# A nanobody against a 4Fe-4S ferredoxin-type domain-containing protein

The target is a 4Fe-4S ferredoxin-type domain-containing protein: MRVDGTFIGVQVDDAAAQDGAIAAKLTEVCPVDIFADAGGTVQVVEGNVDECVLCRLCMDATPAGTVTILKLYDDEATLA

The starting nanobody, numbered sequentially along its chain: QVQLQESGGGLVQPGGSLTLSCAASGYTIYDYLNGWFRQAPGKENEGVAAIRSYSDRATYADSVKGRFTISRDNAKDTVYLRMNSLKPEDTAIYYCASWYRDYEEYRIIDYWGQGTQVTVSS

Backbone model:
């Protein structure tokens, strides 16, 4: 799944988005509440996407490839 | 010149309270998203609390909800973190930071403070 704001794009692996442990973890770690747990699935809260502070916490807390943060303002470069 | 300076850290007993301050100079904090991060020795950086630009909307890490409160005084360009019911696991260097969404230049600008040590004694 992919949800874009003006500055930031958020991409979550489709299979991982159905994992209740991933949904709980992403909701826990994001300091600006980009993620929510929608009945055991990942919800990306579109209104909060541009509030991303590029902290890497969601990427670091989940398996590689689970979450990708795209800097739309920088030619969609992925946050490393 | 833009600067962020933390203060208010120190040694406190478990169950105690501290209030951290983050004084900004060179910009207006109301226009920025402001937040606190912390890093314990040998551990990853983690987000603690954030308060939005142009609003009083605040978010908190689950580990600090109900114990910590972020606030902002726009007249003083200062962000606060009130920490109650402190636990040994809250021991860390606490950093304040600010983020600006520059629509004209189409970029995000961030500023970080130097950090202030909080130690909760065992």
């Amino acid at each position: 799944m992919r949800v874009d704001g003006t500055f930031i794009g958020v991409q979550v692996d489709d299979a991982a988005a159905q994992d209740g442990a991933i949904a709980a973890k992403l909701t826990e770690v994001c300091p600006v509440d980009i993620f929510a747990d929608a009945g055991g699935t990942v919800q990306v809260v579109e209104g909060n996407v541009d509030e991303c502070v590029l902290c890497r916490l969601c990427m670091d807390a989940t398996p590689a490839g689970t979450v990708t943060i795209l800097k739309l303002y920088d030619d969609e470069a992925t946050l490393a | 010149q833009v600067q962020l300076q933390e203060s208010g850290g120190g040694l406190v007993q478990p169950g105690g309270s501290l209030t951290l301050s983050c004084a900004a100079s060179g910009y207006t904090i109301y226009d920025y998203l402001n937040g606190w991060f912390r890093q314990a020795p040998g551990k990853e950086n983690e987000g603690v609390a954030a308060i939005r630009s142009y609003s009083d909307r605040a978010t908190y890490a689950d580990s600090v909800k109900g114990r910590f409160t972020i606030s902002r005084d726009n007249a003083k360009d200062t962000v606060y973190l009130r920490m109650n019911s402190l636990k040994p696991e809250d021991t860390a260097i606490y950093y304040c930071a600010s983020w600006y969404r520059d629509y004209e230049e189409y970029r995000i600008i961030d500023y970080w403070g130097q950090g202030t040590q909080v130690t909760v004694s065992s």

All structures and changes in binding described here are computed predictions, and none has been measured.

## CDR3 and the target's Thr6–Phe7 loop

The first mutant, Tyr106→Trp, weakens the modelled interaction. In the binder's CDR3 loop, Tyr106 hydrogen-bonds to the backbone of target Thr6 and rests against Thr6, Phe7, Leu72 and Tyr73. Tryptophan is also aromatic, but its larger ring may fit poorly here. The mutant cannot be placed reliably on the target, and the starting sequence remains the working design.

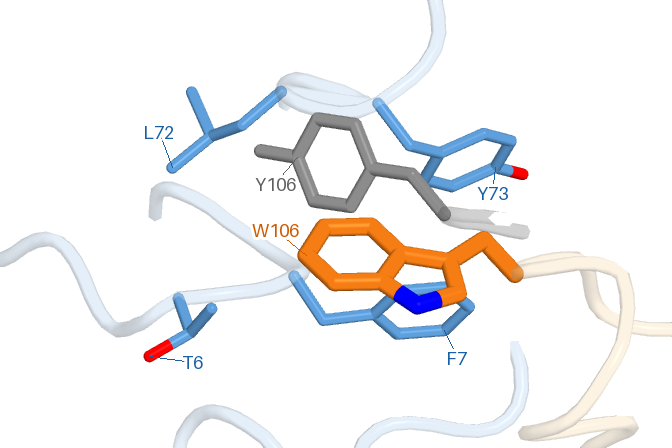
Tyr106→Trp, with the old side chain in gray, the new one in orange, and target Thr6, Phe7, Leu72 and Tyr73 in blue. Here and below, any dashes link polar atoms that lie close in one sampled model; a bond that most other predictions lack is treated as absent in the text.

With Arg57→Asn/Trp99→Met, the modelled interaction also gets weaker. Arg57 in CDR2 forms a salt bridge with target Glu51, while Trp99 in CDR3 lies against target Val53 and hydrogen-bonds to its backbone. Asparagine lacks the charge and methionine the indole ring, but the new geometry is uncertain and neither substitution can be blamed alone.

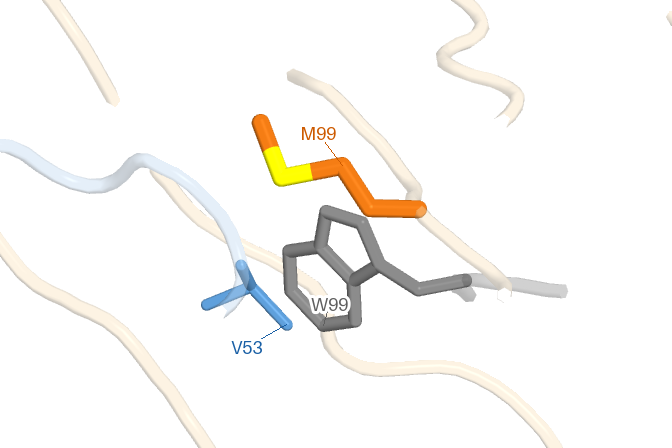
Trp99→Met beside target Val53.

Tyr106→Glu lowers predicted binding. No dependable structure emerges, but a carboxylate is plausibly costly to bury against target Phe7, Leu72 and Tyr73, which offer it no positive partner.

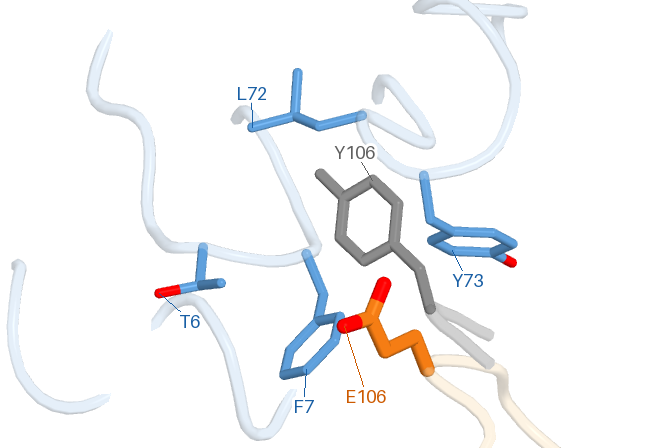
Tyr106→Glu with target Thr6, Phe7, Leu72 and Tyr73.

Ser55→Gly/Tyr106→His gives a weaker modelled interaction. Ser55 in CDR2 has no lasting target contact, and histidine brings a more polar ring to the largely hydrophobic patch that Tyr106 covers. That polarity could matter, as could the flexibility glycine adds; the binding mode is unresolved.

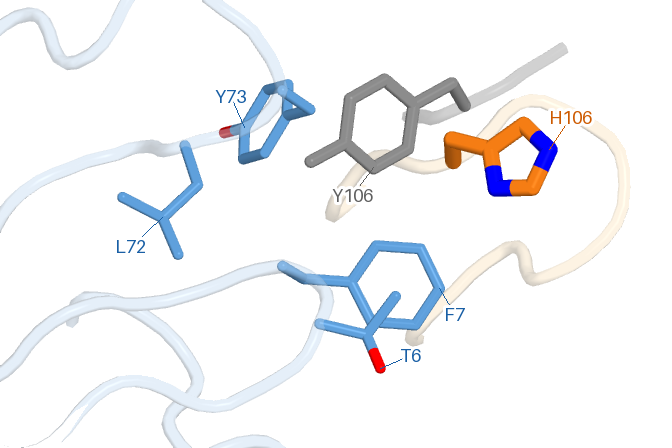
Tyr106→His near target Thr6, Phe7, Leu72 and Tyr73.

The modelled interaction weakens with Tyr100→Val/Tyr106→His/Ile109→Glu too. Of these CDR3 residues, only Tyr106 steadily touches the target. Histidine recurs as a suspect, although the other substitutions could disturb the loop's shape, and no trustworthy complex is available to tell.

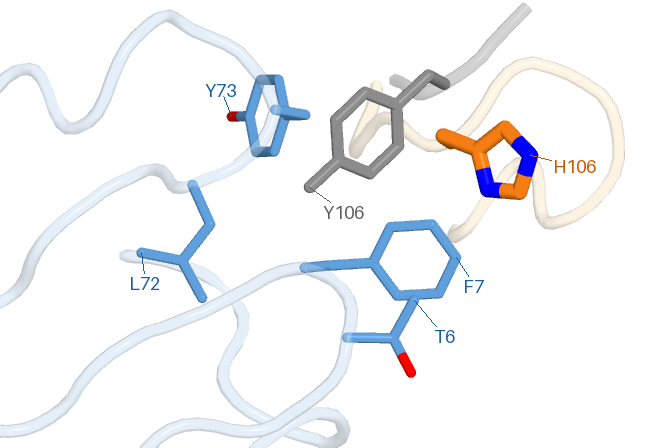
Tyr106→His in the triple mutant, with target Thr6, Phe7, Leu72 and Tyr73.

## The target's Val53–Leu54 patch

Leu33→Phe/Asp110→Glu strengthens the modelled interaction, and both substitutions enter the working design. In CDR1, Leu33 touches target Val32, Glu51 and Val53, whereas phenylalanine keeps only Val53. In CDR3, Asp110 has no steady partner, but the longer glutamate reaches target Leu54.

The whole binder also shifts. Its framework Glu44 no longer sits near the like-charged target Asp60, which now hydrogen-bonds to the backbone of binder Gly47. Binder Ala50 and Arg52 gain packing against target Pro31, while Thr59 loses its hydrogen bond to that residue and Arg52 its packing against target Glu51. The benefit may come from this reseating as much as from either new side chain.

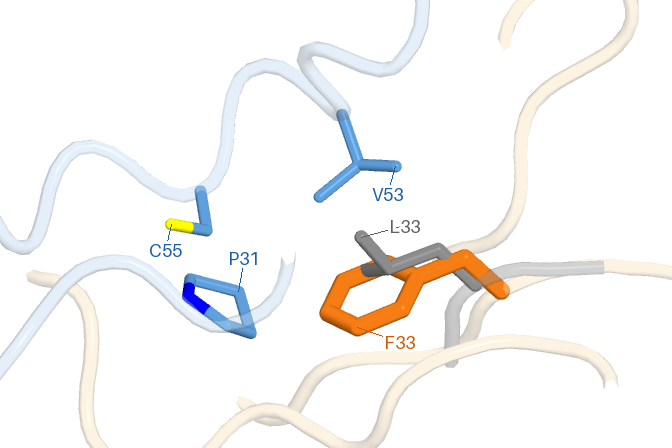
Leu33→Phe with target Pro31, Val53 and Cys55, the old binder laid onto the new pose.

## CDR2 and CDR3 across the target's loops

Thr59→Ile/Ile108→Leu makes the modelled interaction much weaker. Thr59 in CDR2 now hydrogen-bonds to the backbone of target Val29 and touches Val29 and Pro31; Ile108 in CDR3 meets target Phe7 and Tyr73. Isoleucine removes the hydroxyl at 59, and leucine moves the branch point at 108. Either could explain why the mutant finds no clear placement.

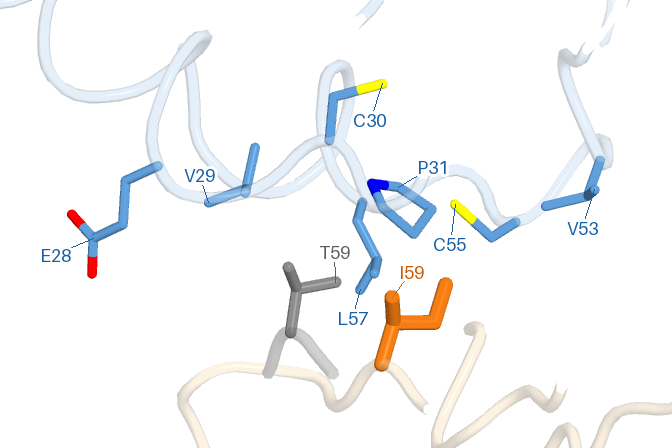
Thr59→Ile with target residues including Glu28, Val29, Cys30 and Pro31.

For Arg52→Ser/Tyr106→Thr/Ile108→Met, predicted binding falls. Arg52 in CDR2 forms salt bridges with target Asp33 and Glu51, which serine cannot make. The other substitutions reshape the surface facing target Phe7 and Tyr73. With both loops altered and the complex poorly defined, the cause stays open.

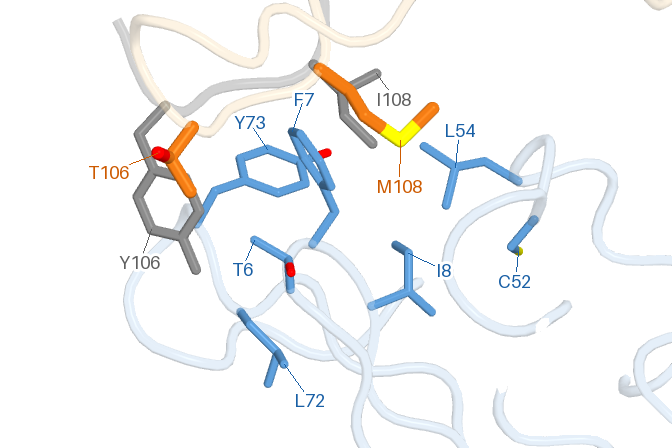
Ile108→Met and Tyr106→Thr near target Thr6, Phe7, Ile8, Leu72 and Tyr73.

Thr59→Ala/Arg101→Met weakens the modelled interaction. Arg101 in CDR3 lies against target Phe7 and Asp50 and hydrogen-bonds to the Asp50 backbone. Neither new side chain can donate a hydrogen bond, so lost backbone recognition is a reasonable inference, though the mutant's structure is too uncertain to confirm it.

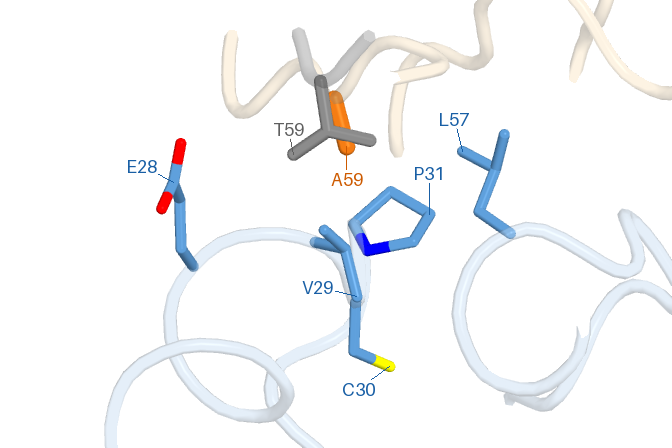
Thr59→Ala with target Glu28, Val29, Cys30, Pro31 and Leu57.

A weaker modelled interaction also follows Glu105→Tyr. This CDR3 glutamate makes no persistent contact with the target, and the mutant has no reliable orientation. The contacts do not explain the result.

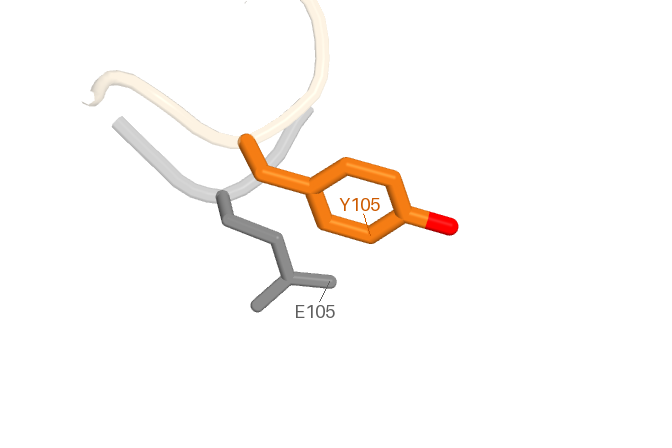
Glu105→Tyr, with no target residue close enough to be drawn.

Arg52→Lys/Arg57→Tyr/Ile108→Leu reduces predicted binding. Lys52 keeps the positive charge but loses the salt bridges and only grazes target Pro31. Tyr57 still rests on Pro31, but gives up arginine's salt bridge to target Asp33 and hydrogen bonds to the Thr27 and Cys30 backbones. Leu108 retains target Tyr73 and loses Phe7. Gains elsewhere, including hydrogen bonds from binder Arg101 to the target's Glu51 and Cys52 backbones, apparently do not compensate.

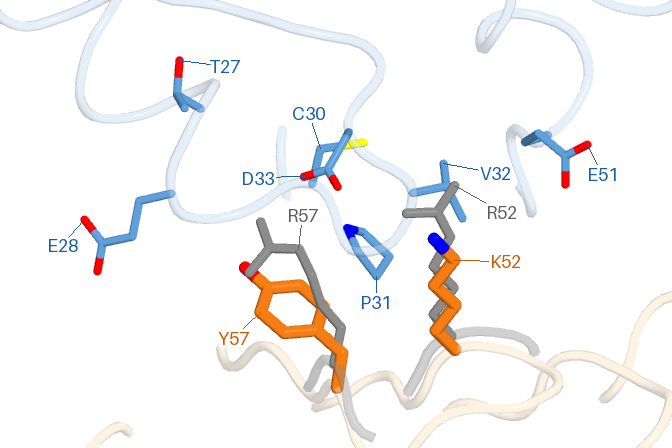
Arg57→Tyr and Arg52→Lys near target Thr27, Cys30, Pro31, Asp33 and Glu51.

With Trp99→Leu/Arg101→Ile, the modelled interaction becomes far weaker. In the working design, Trp99 covers target Glu51, Cys52 and Val53, and both it and Arg101 hydrogen-bond to the target backbone. The aliphatic replacements may leave that backbone without polar partners, but they yield no convincing complex and their effects cannot be separated.

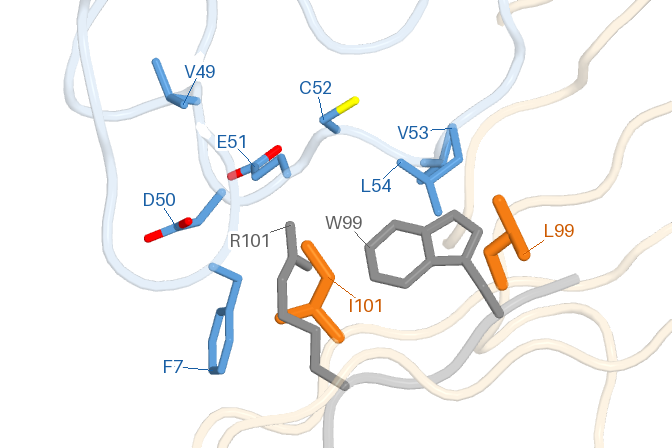
Arg101→Ile and Trp99→Leu beside target Phe7 and Val49 through Leu54.

Trp99→Leu/Ile108→Val leaves the modelled interaction weaker. Leucine again replaces the ring beside target Val53, while valine shortens the side chain reaching target Phe7 and Tyr73. Looser packing is possible, although the new contacts cannot be established.

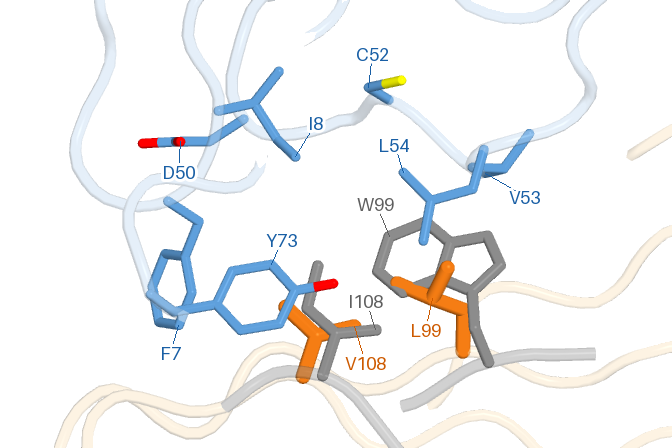
Trp99→Leu and Ile108→Val near target Phe7, Val53, Leu54 and Tyr73.

Predicted binding drops sharply with Arg52→Asn/Thr59→Asn/Tyr103→Asp. The mutant removes the charge paired with target Asp33 and Glu51, changes the hydrogen-bonding group at target Val29, and replaces a CDR3 ring against target Phe7 with a carboxylate. Its position is unresolved, but a more negative binder may suit this acidic surface poorly.

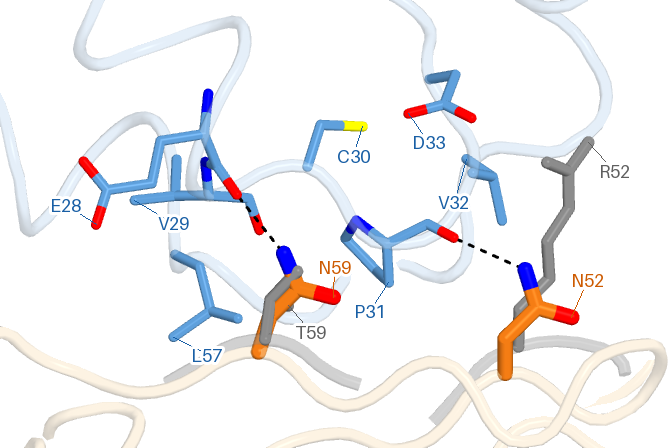
Thr59→Asn and Arg52→Asn with target Glu28 through Asp33 and Leu57.

Ile29→Asp/Arg52→Gly/Ser53→Ile makes the modelled interaction stronger, and all three are carried forward. Position 29 in CDR1 has no steady contact before or after. Gly52 surrenders the salt bridges and only brushes target Pro31 and Val32, while Ile53 gains hydrophobic contact with target Val53 that serine lacked. Elsewhere, binder Glu110 forms a salt bridge with target Lys71, and Trp99 loses its packing against target Cys52. Arg52 is therefore dispensable in this combination, perhaps because the new contacts outweigh its loss.

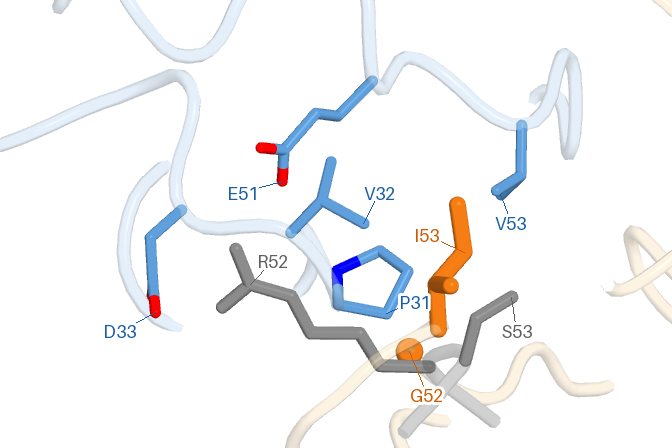
Arg52→Gly and Ser53→Ile with target Pro31, Val32, Asp33, Glu51 and Val53.

## Around target Val53 and Tyr73

Trp99→Gly makes the modelled interaction far stronger and joins the working design. By this stage the tryptophan only skims target Val53, and glycine has no steady contact. Binder Arg101 gains packing against target Glu51, while Ala50 loses contact with target Pro31.

These small changes do not readily explain so large a gain. Removing an underused ring, or allowing backbone angles that glycine adopts easily, may let CDR3 settle better. The earlier methionine and leucine mutants carried other substitutions and replaced a more engaged tryptophan, so they do not show how glycine would have fared then.

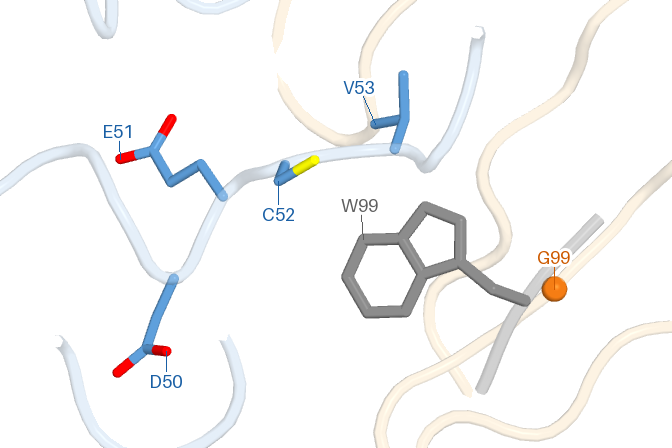
Trp99→Gly beside target Asp50, Glu51, Cys52 and Val53.

Arg107→Leu greatly weakens the modelled interaction. This CDR3 arginine lies against target Tyr73. Its long chain and flat, positive tip can suit an aromatic ring, and leucine offers neither. That explanation is tentative, because the mutant's placement is uncertain.

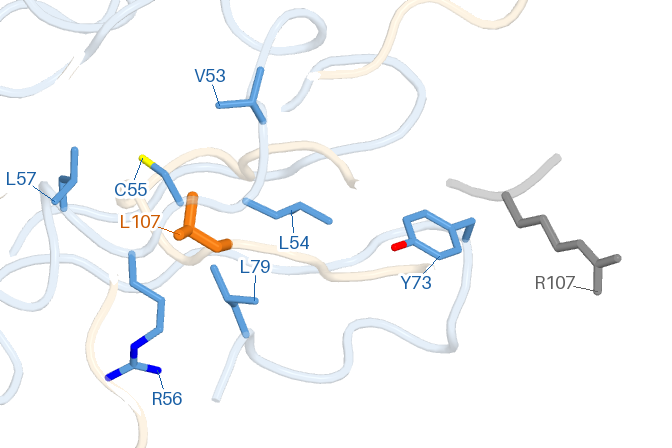
Arg107→Leu laid onto the earlier design's pose, with target Val53 through Leu57, Tyr73 and Leu79.

With Ile108→Arg, the modelled interaction is also much weaker. Arginine keeps isoleucine's contacts with target Phe7, Ile8, Leu54 and Tyr73 and adds a hydrogen bond to the Cys52 backbone. Binder Ala50 regains target Pro31, but Arg101 loses its own bond to Cys52 and its packing against Glu51. A charge in this hydrophobic site, competing with a nearby arginine, probably costs more than the new bond returns.

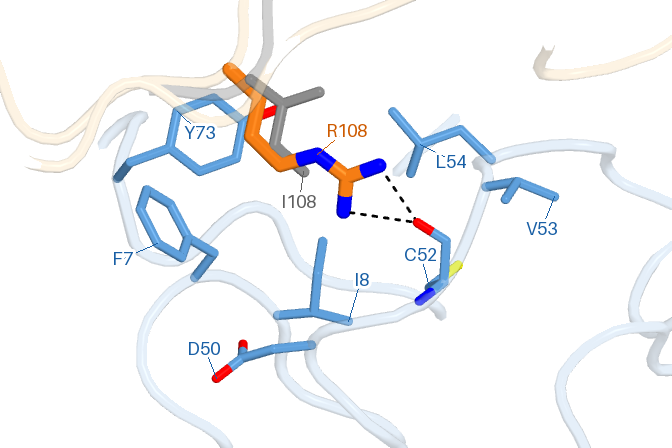
Ile108→Arg among target Phe7, Ile8, Cys52, Leu54 and Tyr73.

Ile51→Leu/Thr59→Ser/Tyr106→Val leaves the modelled interaction about the same and is not kept. Either residue at CDR2 position 51 scarcely reaches target Val53. Ser59 preserves the hydroxyl, the hydrogen bond to target Val29 and the contact with Pro31. Val106 loses the bond to target Thr6 and touches Thr6, Phe7 and Tyr73 only lightly. Tyrosine is thus not essential in this setting; a small hydrophobic residue may be tolerated, or the other substitutions may compensate.

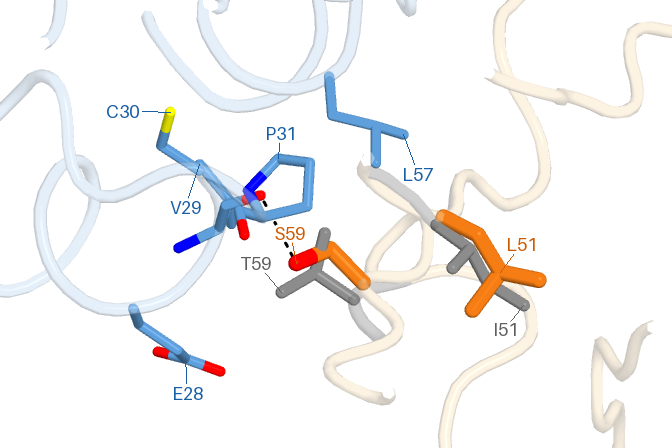
Thr59→Ser and Ile51→Leu with target Glu28, Val29, Cys30, Pro31 and Leu57.

## The whole interface

The best design carries Ile29→Asp/Leu33→Phe/Arg52→Gly/Ser53→Ile/Trp99→Gly/Asp110→Glu. Its modelled interaction is far stronger than that of the starting nanobody, and its interface is predicted with confidence.

Its sequence is: QVQLQESGGGLVQPGGSLTLSCAASGYTDYDYFNGWFRQAPGKENEGVAAIGIYSDRATYADSVKGRFTISRDNAKDTVYLRMNSLKPEDTAIYYCASGYRDYEEYRIIEYWGQGTQVTVSS

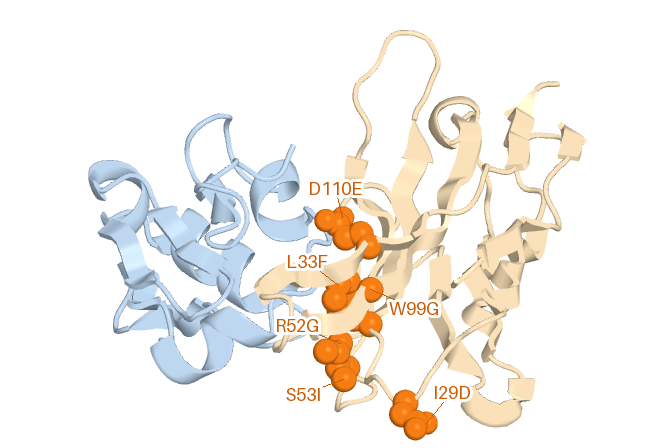
The final complex, with the target in pale blue, the binder in pale orange and side chains that differ from the start as orange spheres.

The predictions favor a CDR3 that covers the target's Phe7, Ile8, Leu54 and Tyr73 patch, with hydrophobic Ile108 supported by Tyr103, Tyr106 and Arg107. Binder Arg101 supplies hydrogen bonds to the backbones of target Asp50 and Cys52. Glycine is strongly preferred to tryptophan at 99, at least once the surrounding substitutions are present.

Elsewhere, they favor nonpolar side chains near target Val53, such as binder Phe33 and Ile53, alongside Gly52 and a Glu110 that reaches target Lys71, although these were only tested in combinations. Around target Pro31, the favored arrangement is binder Arg57 paired with target Asp33 and a small hydroxyl-bearing residue at 59. The framework contributes too, with Phe37 against target Cys55 and Arg56, Gly47 bonded to target Asp60, and Asp62 and Lys65 paired with target Lys25 and Glu28, respectively.

The clearest things to avoid, according to the predictions, are arginine at binder position 108, leucine at 107, tryptophan or glutamate at 106, and tyrosine at 105. Replacing the hydrogen-bonding side chains at 59 and 101 with nonpolar ones also looks unfavorable, though that evidence comes only from combined substitutions.